Designing an antibody Fv against a small ubiquitin-related modifier

The target is a small ubiquitin-related modifier from flowering plants (Mesangiospermae).

Target sequence: MSGIPNSEQEETKPSTDQLVHINLKVKDQNQNEVFFRIKRNTQLKKLMTAYCDRQSVDPNTIVFLFDGRRLKETQTPEELDMEDGDEIDAMLHQTGGSTI

Starting Fv, numbered sequentially along each chain: VH: EVQLVESGAEVKKPGSSVKVSCKASGGTLGSRRVSWVRQAPGQGLEWMGGILTRLGTANYAQKFQGRVTITADRSTSTVYMELSGLRSEDTAVYYCARRRVGLSSSYLGLWGRGTLVTVSS VL: QSVLTQPPSASGTPGQRVTISCSGSSSNFVFTNVYWYQQLPGTAPKLLIYRNNERPSGVPDRFSGSKSGTSASLAISGLRSEDEADYYCATNDFDSFDVVFGGGTKLTVL

Backbone model:
């Protein structure tokens, strides 16, 4: 065995989809999950907009976190070194009191 | 599966530097953030800084800014923490930690055993 | 400036339920995730709770977490002598890469 072989490298030309896309999970405070597949070089604004549209959430009431830090719309999965299957937390901007 | 193996205990003089290593065994560092956390005898956990290993971008707690340098060598799956200008209050166990493989959450789920660094004259 | 405040100690008897509090000083605490670590004597910390209330595989369900407003809590039900340890809450700073630890709570099982 010549190293740590996760057969991620093939001799054939890799498909564009597999080289440039990742799957991301957006998880809210109630543990609801929404999955996205986006290009690694796409600004996360696309994901944030799509999430808010799907969840019927006002974009001004929500904060997205990756690695515990607030995501900015102009950032990309590539510059944040995101991996396939990584999770983004969707957090309400309002105070969390009384969520009974 | 993957284990973080730290270098051995060290005894250092005040004013000197120490460089502790943290090697991923049974796997690679991948593109994971590695943090350094220390704990002085009888004290709590104190985050010192961390590095995003694929990009080499390091961030440091304000308290250690200017004294700590964190680097990574992906070819050997090793992260280093160097602390300079050592004082007696730097006597502590130094841990490396990263998120657990297979989970996408950003938490410190995999810890090394700790390296005792003793600073004495 | 983010600070996590924990009681320095807690105690209980076997079979009881004990809670350990963690209070955040920053208004941004509401938007952060809280993590709990257990540190048995002479060992490295072990992740007990992540994302406020989730348990990693291998952590018994008698450990639970919650978070509301500026406060988070670790609960240990069915207390056992092996639960005697130091417990730390932690969070990531909202606007940096910093990990912030609480001061720790020494749990004694009587």
């Amino acid at each position: 065995m010549s190293g740590i072989p996760n057969s991620e490298q093939e001799e054939t030309k890799p498909s564009t989809d597999q080289l440039v896309h990742i799957n991301l999970k957006v998880k809210d405070q109630n543990q609801n999950e929404v999955f996205f597949r986006i290009k690694r070089n796409t600004q996360l604004k696309k994901l944030m907009t799509a999430y808010c549209d799907r969840q019927s959430v006002d974009p001004n009431t929500i904060v997205f976190l990756f690695d515990g830090r607030r995501l900015k719309e102009t950032q990309t999965p590539e510059e944040l070194d995101m991996e396939d299957g990584d999770e983004i937390d969707a957090m309400l901007h309002q105070t969390g009191g009384s969520t009974i | 599966e993957v284990q973080l193996v730290e270098s051995g205990a060290e005894v250092k003089k005040p004013g000197s530097s120490v460089k502790v290593s943290c090697k991923a065994s049974g796997g690679t560092l991948g593109s994971r953030r590695v943090s350094w956390v220390r704990q002085a005898p009888g004290q709590g956990l104190e985050w010192m800084g961390g590095i995003l290993t694929r990009l080499g971008t390091a961030n440091y707690a304000q308290k250690f800014q200017g004294r700590v340098t964190i680097t990574a060598d992906r070819s050997t799956s090793t992260v280093y923490m160097e602390l300079s200008g050592l004082r007696s209050e730097d006597t502590a166990v130094y841990y490396c930690a990263r998120r657990r493989v297979g989970l996408s959450s950003s938490y410190l789920g995999l810890w090394g055993r700790g390296t005792l660094v003793t600073v004495s004259s | 400036q983010s600070v996590l405040t924990q009681p320095p100690s807690a105690s209980g008897t076997p079979g009881q339920r004990v809670t350990i509090s963690c209070s955040g000083s920053s208004s941004n605490f509401v938007f952060t995730n809280v993590y709990w670590y257990q540190q048995l004597p002479g060992t490295a910390p072990k992740l007990l709770i992540y994302r406020n209330n989730e348990r990693p595989s291998g952590v018994p369900d008698r450990f639970s977490g919650s978070k509301s407003g500026t406060s988070a809590s670790l609960a240990i039900s069915g207390l056992r002598s092996e639960d005697e340890a130091d417990y730390y809450c932690a969070t990531n700073d909202f606007d940096s890469f910093d990990v912030v630890f609480g001061g720790g709570t020494k749990l004694t099982v009587l």

Nothing here was tested at the bench; all structures and effects on binding are model predictions.

1. VL Glu54, in CDR-L2, forms a salt bridge with target Lys27 and rests against target Gln31. What is the expected outcome of VL E54D? Binding is likely impaired, so the starting design remains the running best. Asp54 keeps no lasting contact with the target. It has the same charge but is one methylene shorter, which suggests that reach matters here.

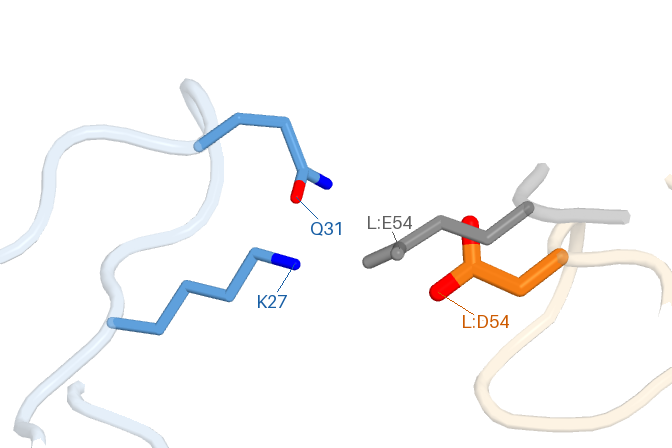
VL E54D beside target Lys27 and Gln31, with the old side chain gray, the new one orange and target residues blue. Here and below, any dashes link polar atoms that lie close in one sampled model; the discussion ignores those that don't recur across predictions.

2. VH Tyr107, in CDR-H3, has no stable contact with the target. What does VH Y107G do to binding? Predicted binding is enhanced, and the variant becomes the running best. Gly107 makes no contact either, but the Fv settles differently: VL Phe31 gains target Met91 and VL Asn92 gains target Arg69. VH Arg33 loses its salt bridge to target Asp67, while VL Phe94 loses target Leu65 and a backbone hydrogen bond to target Arg70. The effect seems indirect, perhaps through a less bulky, more flexible loop.

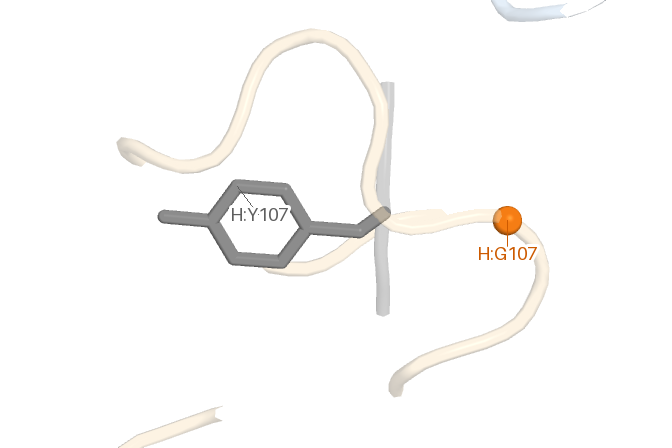
VH Y107G, with no target residue near enough to draw.

3. VH Arg54, in CDR-H2, lies against target Asp81 and pairs with its charge, while VL Asp95, in CDR-L3, forms a salt bridge with target Arg70. How does VH R54N + VL D95P bind compared with the running best? It is predicted to bind far more weakly and is dropped. The model cannot place this variant with confidence, so its contacts are unknown. Both substitutions remove a complementary charge, and proline also restricts the backbone, but their effects cannot be separated.

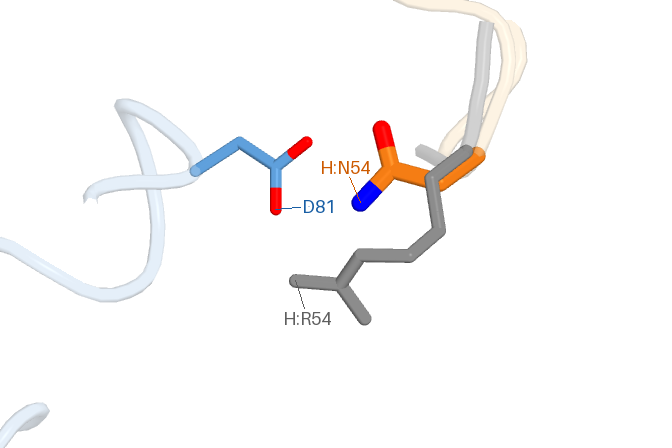
VH R54N near target Asp81, with the variant laid onto the earlier design's pose.

4. VL Val99, in CDR-L3, only grazes target Arg69. Would VL V99I be preferred over the running best? No, the running best is predicted to bind better and stays. Ile99 grazes the same arginine, and VH Ser104 gains a hydrogen bond to the backbone of target Glu87. These contacts do not explain the decline.

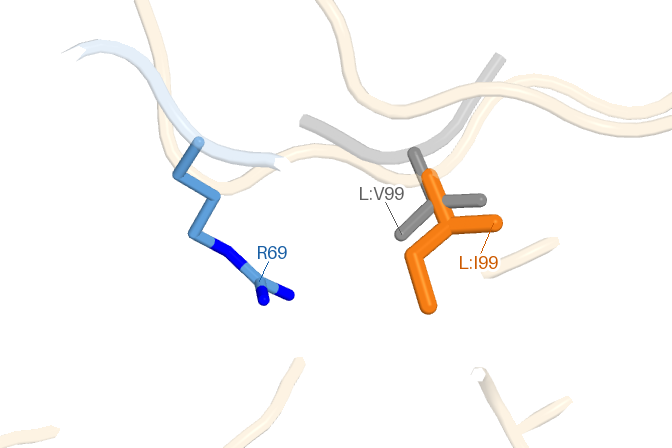
VL V99I beside target Arg69.

5. VH Ser31, in CDR-H1, hydrogen-bonds to target Glu83, and VH Leu55, in CDR-H2, sits against target Glu79 and Asp81. Does VH S31L + VH L55F retain less affinity than the running best? No, its predicted affinity is about the same, and the pair is not kept. Leu31 has no hydroxyl to offer and loses contact, while Phe55 lies along target Glu78 and Glu79 in a helix. Either both substitutions matter little or one offsets the other.

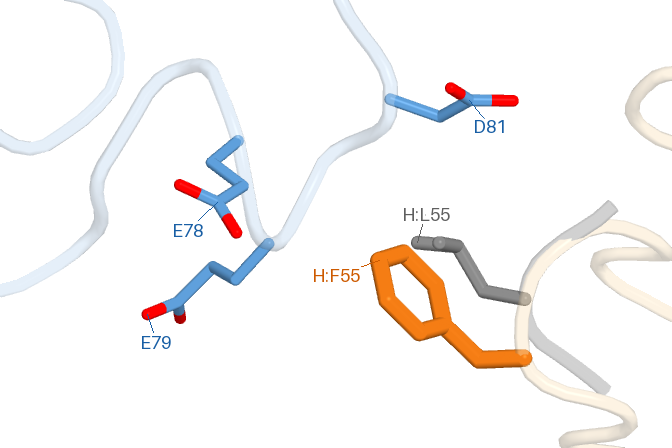
VH L55F among target Glu78, Glu79 and Asp81.

6. VL Asn33, in CDR-L1, hydrogen-bonds to target Asp89. What outcome should we expect from VL N33F? Binding is likely improved, and this becomes the running best. Phe33 spreads across the target's strand residues Leu65, Asp89 and Met91. VH Arg99 gains a salt bridge to target Asp67, and VH Ser105 meets that aspartate and hydrogen-bonds to the backbone of target Gly68, although VL Arg51 loses its salt bridge to target Glu87. Covering the nonpolar leucine and methionine with a ring is probably worth more than the old hydrogen bond.

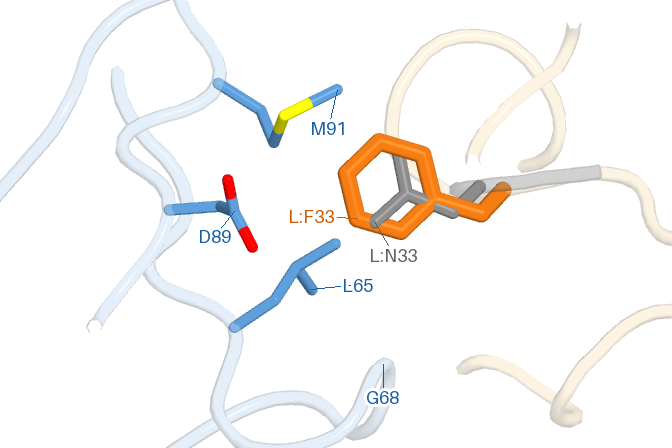
VL N33F with target Leu65, Gly68, Asp89 and Met91.

7. With VL Phe33 in place, VL Val99 still only brushes target Arg69. What is the consequence of VL V99I in this setting? Predicted binding is essentially unaltered, so valine stays. Ile99 has the same marginal contact. Together with trial 4, this suggests that the extra methyl group finds nothing useful to cover.

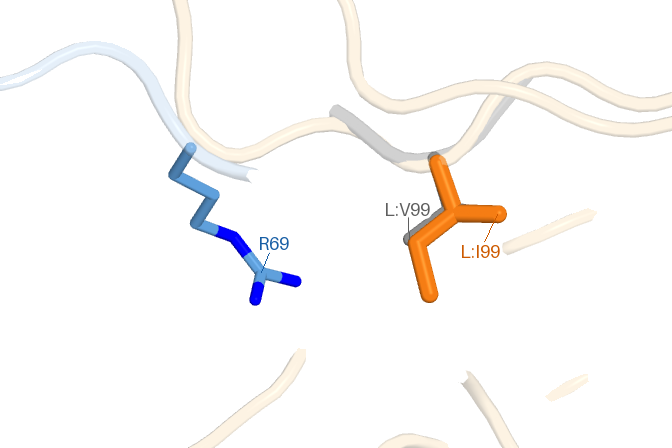
VL V99I next to target Arg69, in the design carrying VL Phe33.

8. VH Arg32, in CDR-H1, forms salt bridges with target Glu83 and Asp86 and hydrogen-bonds to the backbone of target Asp81. VL Phe33 covers target Leu65, Asp89 and Met91. How does VH R32S + VL F33G compare with the running best? It is modelled as binding more weakly and is set aside. The Fv adopts a different pose, with Ser32 just reaching target Asp81 and Gly33 just reaching target Gly68. Losing the charge, the ring or both could be responsible.

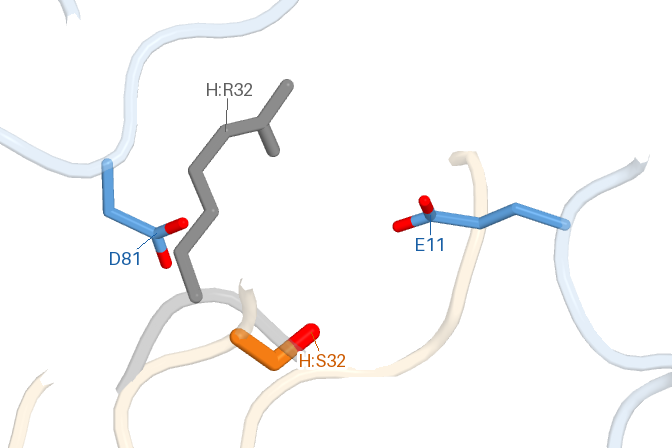
VH R32S with target Glu11 and Asp81, the old binder laid onto the new pose.

9. VH Arg32 still engages target Asp81, Glu83 and Asp86, and VH Leu52, in CDR-H2, rests on target Leu80. Would VH R32Y + VH L52I be the better choice? No, the running best is predicted to bind far better and is retained. Neither new residue holds on to the target, and the Fv moves, bringing VL Phe97 against target Arg69. Tyrosine lacks the positive charge and isoleucine branches closer to the backbone, but this trial alone cannot apportion the loss.

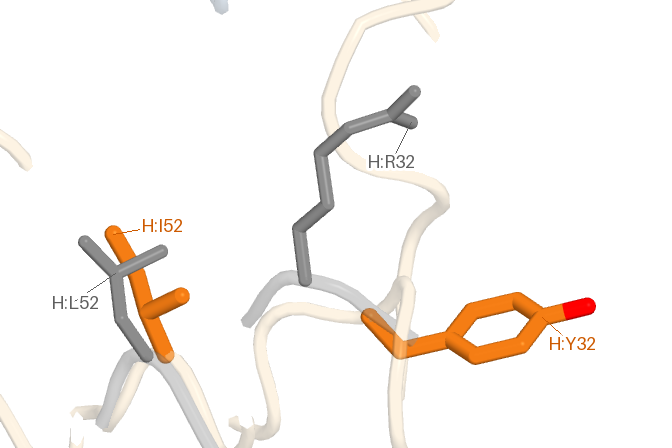
VH R32Y + VH L52I, the old binder laid onto the new pose, with no target residue close enough to show.

10. Now VH Arg32 alone is replaced, at the same acidic patch. Does VH R32Y retain less affinity than the running best? Yes, far less by prediction, so arginine stays. Tyr32 finds no lasting partner and the Fv repositions. VH Arg33 and Arg99 gain contacts with target Asp67, while VH Leu55 leaves target Glu79 and VH Ser105 leaves target Asp67. This substitution is enough for a large loss without VH L52I, probably because a neutral ring cannot pair with the target's carboxylates.

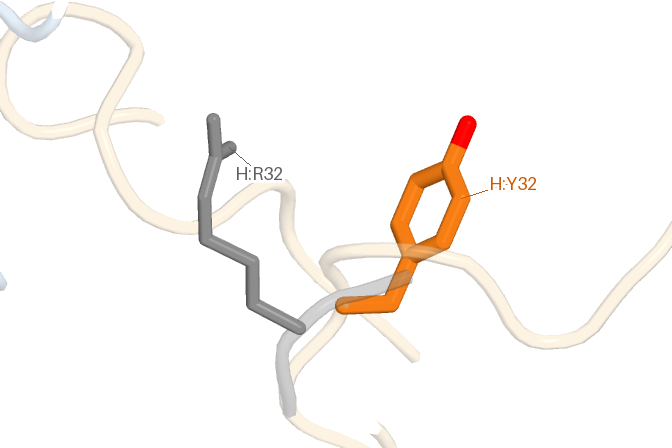
VH R32Y, the old binder laid onto the new pose, with no target residue within drawing range.

11. VL Asn92, in CDR-L3, lies against target Gly68 and Arg69 and hydrogen-bonds to the glycine's backbone. What is the expected result of VL N92T? Binding is likely much impaired, and the substitution is discarded. Thr92 only skims target Asp67 and Gly68. As the Fv moves, VH Arg99 trades target Asp67 for Asp86, VH Ser104 and Ser105 find new backbone hydrogen bonds, and contacts with target Glu79 and Met91 are lost. The shorter, branched threonine probably cannot reach the loop backbone as the amide does.

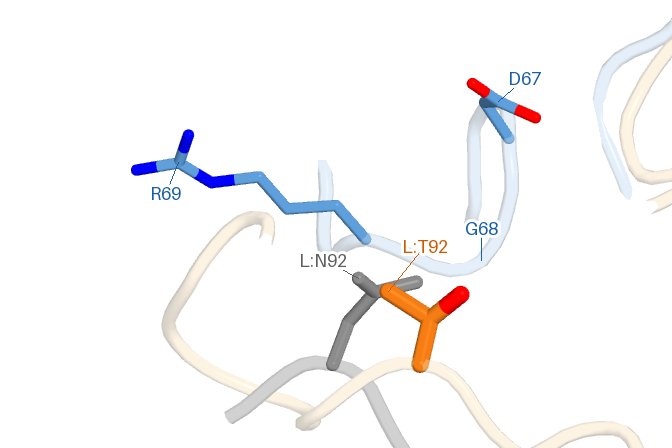
VL N92T at target Asp67, Gly68 and Arg69.

12. VH Leu52 makes a nonpolar contact with target Leu80. What does VH L52K mean for binding? Predicted binding is greatly reduced, so leucine stays. Lys52 merely brushes target Asp81, and the Fv is displaced. Despite some new contacts elsewhere, VL Phe31 loses target Met91, and VL Asn92 and Phe94 lose their hydrogen bonds to target Gly68 and Arg70. Although acidic residues are nearby, this position seems to need a nonpolar partner for Leu80.

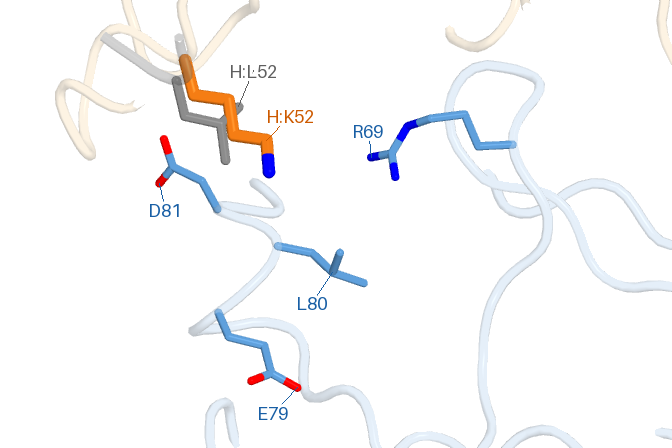
VH L52K with target Arg69, Glu79, Leu80 and Asp81.

13. VL Tyr35, in CDR-L1, makes only slight contact with target Gly68. How does VL Y35R bind compared with the running best? It is expected to bind more weakly and is not kept. Arg35 does form a salt bridge with target Asp67, but the Fv shifts. VH Arg54 lets go of target Asp81, which VH Arg32 and Arg33 pick up. The new ion pair apparently does not repay the rearrangement or the loss of the ring.

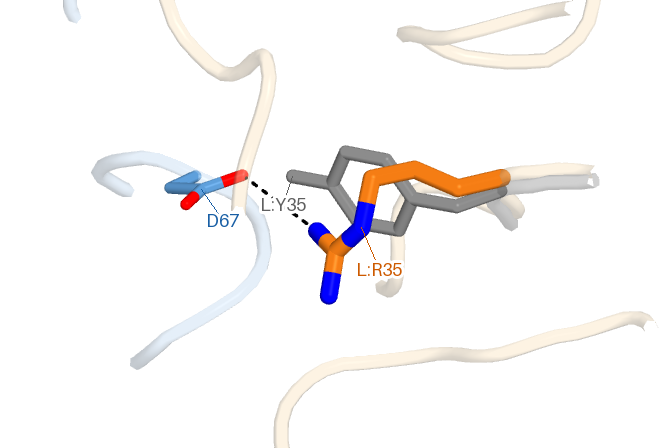
VL Y35R beside target Asp67, the old binder laid onto the new pose.

14. VL Phe31, in CDR-L1, lies on target Val63, Met91 and His93. Would VL F31Y be preferred? No, neither is predicted to bind appreciably better, and phenylalanine remains. Tyr31 touches the same residues, suggesting that the ring does the work and the hydroxyl is simply tolerated.

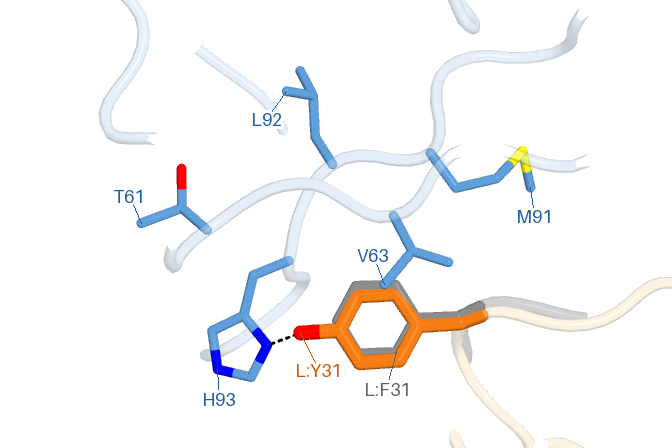
VL F31Y with target Thr61, Val63, Met91, Leu92 and His93.

15. VH Ser106, in CDR-H3, lightly touches target Asp67, and VL Thr32, in CDR-L1, lightly touches target Leu65. Does VH S106E + VL T32L retain less affinity than the running best? No, it is predicted to hold more, and it becomes the running best. Both new side chains remain marginal, but VL Val30 now meets target His93 and the backbone of VL Asp95 hydrogen-bonds to target Lys72. The gain may come from subtle loop adjustments, and neither substitution can be credited alone.

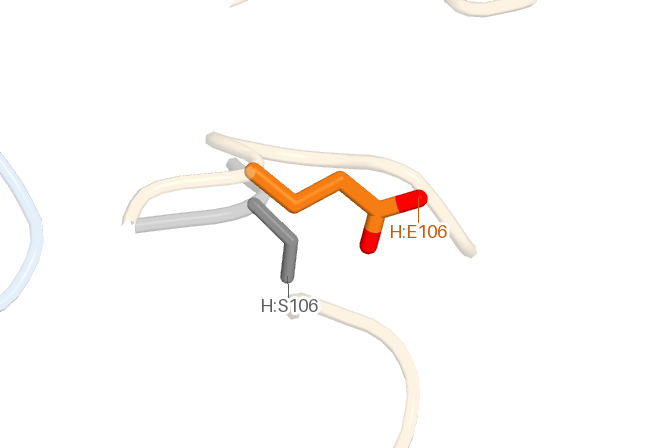
VH S106E, with no target residue near enough to appear.

The overall best design carries VH S106E + VH Y107G + VL T32L + VL N33F. It is predicted to bind far better than the starting Fv, with a confidently modelled interface.

Final sequence: VH: EVQLVESGAEVKKPGSSVKVSCKASGGTLGSRRVSWVRQAPGQGLEWMGGILTRLGTANYAQKFQGRVTITADRSTSTVYMELSGLRSEDTAVYYCARRRVGLSSEGLGLWGRGTLVTVSS VL: QSVLTQPPSASGTPGQRVTISCSGSSSNFVFLFVYWYQQLPGTAPKLLIYRNNERPSGVPDRFSGSKSGTSASLAISGLRSEDEADYYCATNDFDSFDVVFGGGTKLTVL

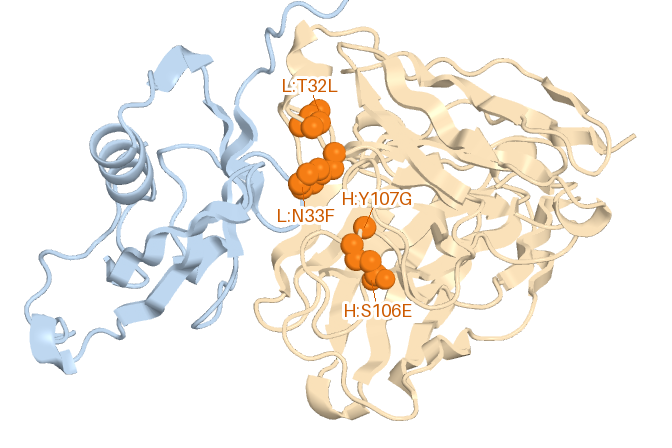
The whole final complex, with the target pale blue, the Fv pale orange and the side chains that differ from the start as orange spheres.

What, then, does this target want? Over its Val63, Leu65, Met91 and His93, the predictions favor aromatic rings: Phe or Tyr at VL 31 and Phe at VL 33, with VL Phe94 alongside. At its loop from Asp67 to Arg70, they favor the amide of VL Asn92 for the Gly68 backbone, while VH Arg99 and VL Asp95 supply opposite charges for Asp67 and Arg70. Its Leu80 suits leucine at VH 52, and its Lys27 suited glutamate over aspartate at VL 54 in the starting design.

The target's acidic Asp81 and Glu83 suit arginine, supplied by VH Arg54 in the final model. The predictions also favor keeping VH Arg32, whose replacement by tyrosine is costly, although it is not among the final model's main contacts. Away from direct contact, they favor glycine over tyrosine at VH 107, along with the pairing of VH Glu106 and VL Leu32. They disfavor shortening side chains that reach a polar partner, and adding positive charge at VH 52 or VL 35 just because a target acid lies nearby.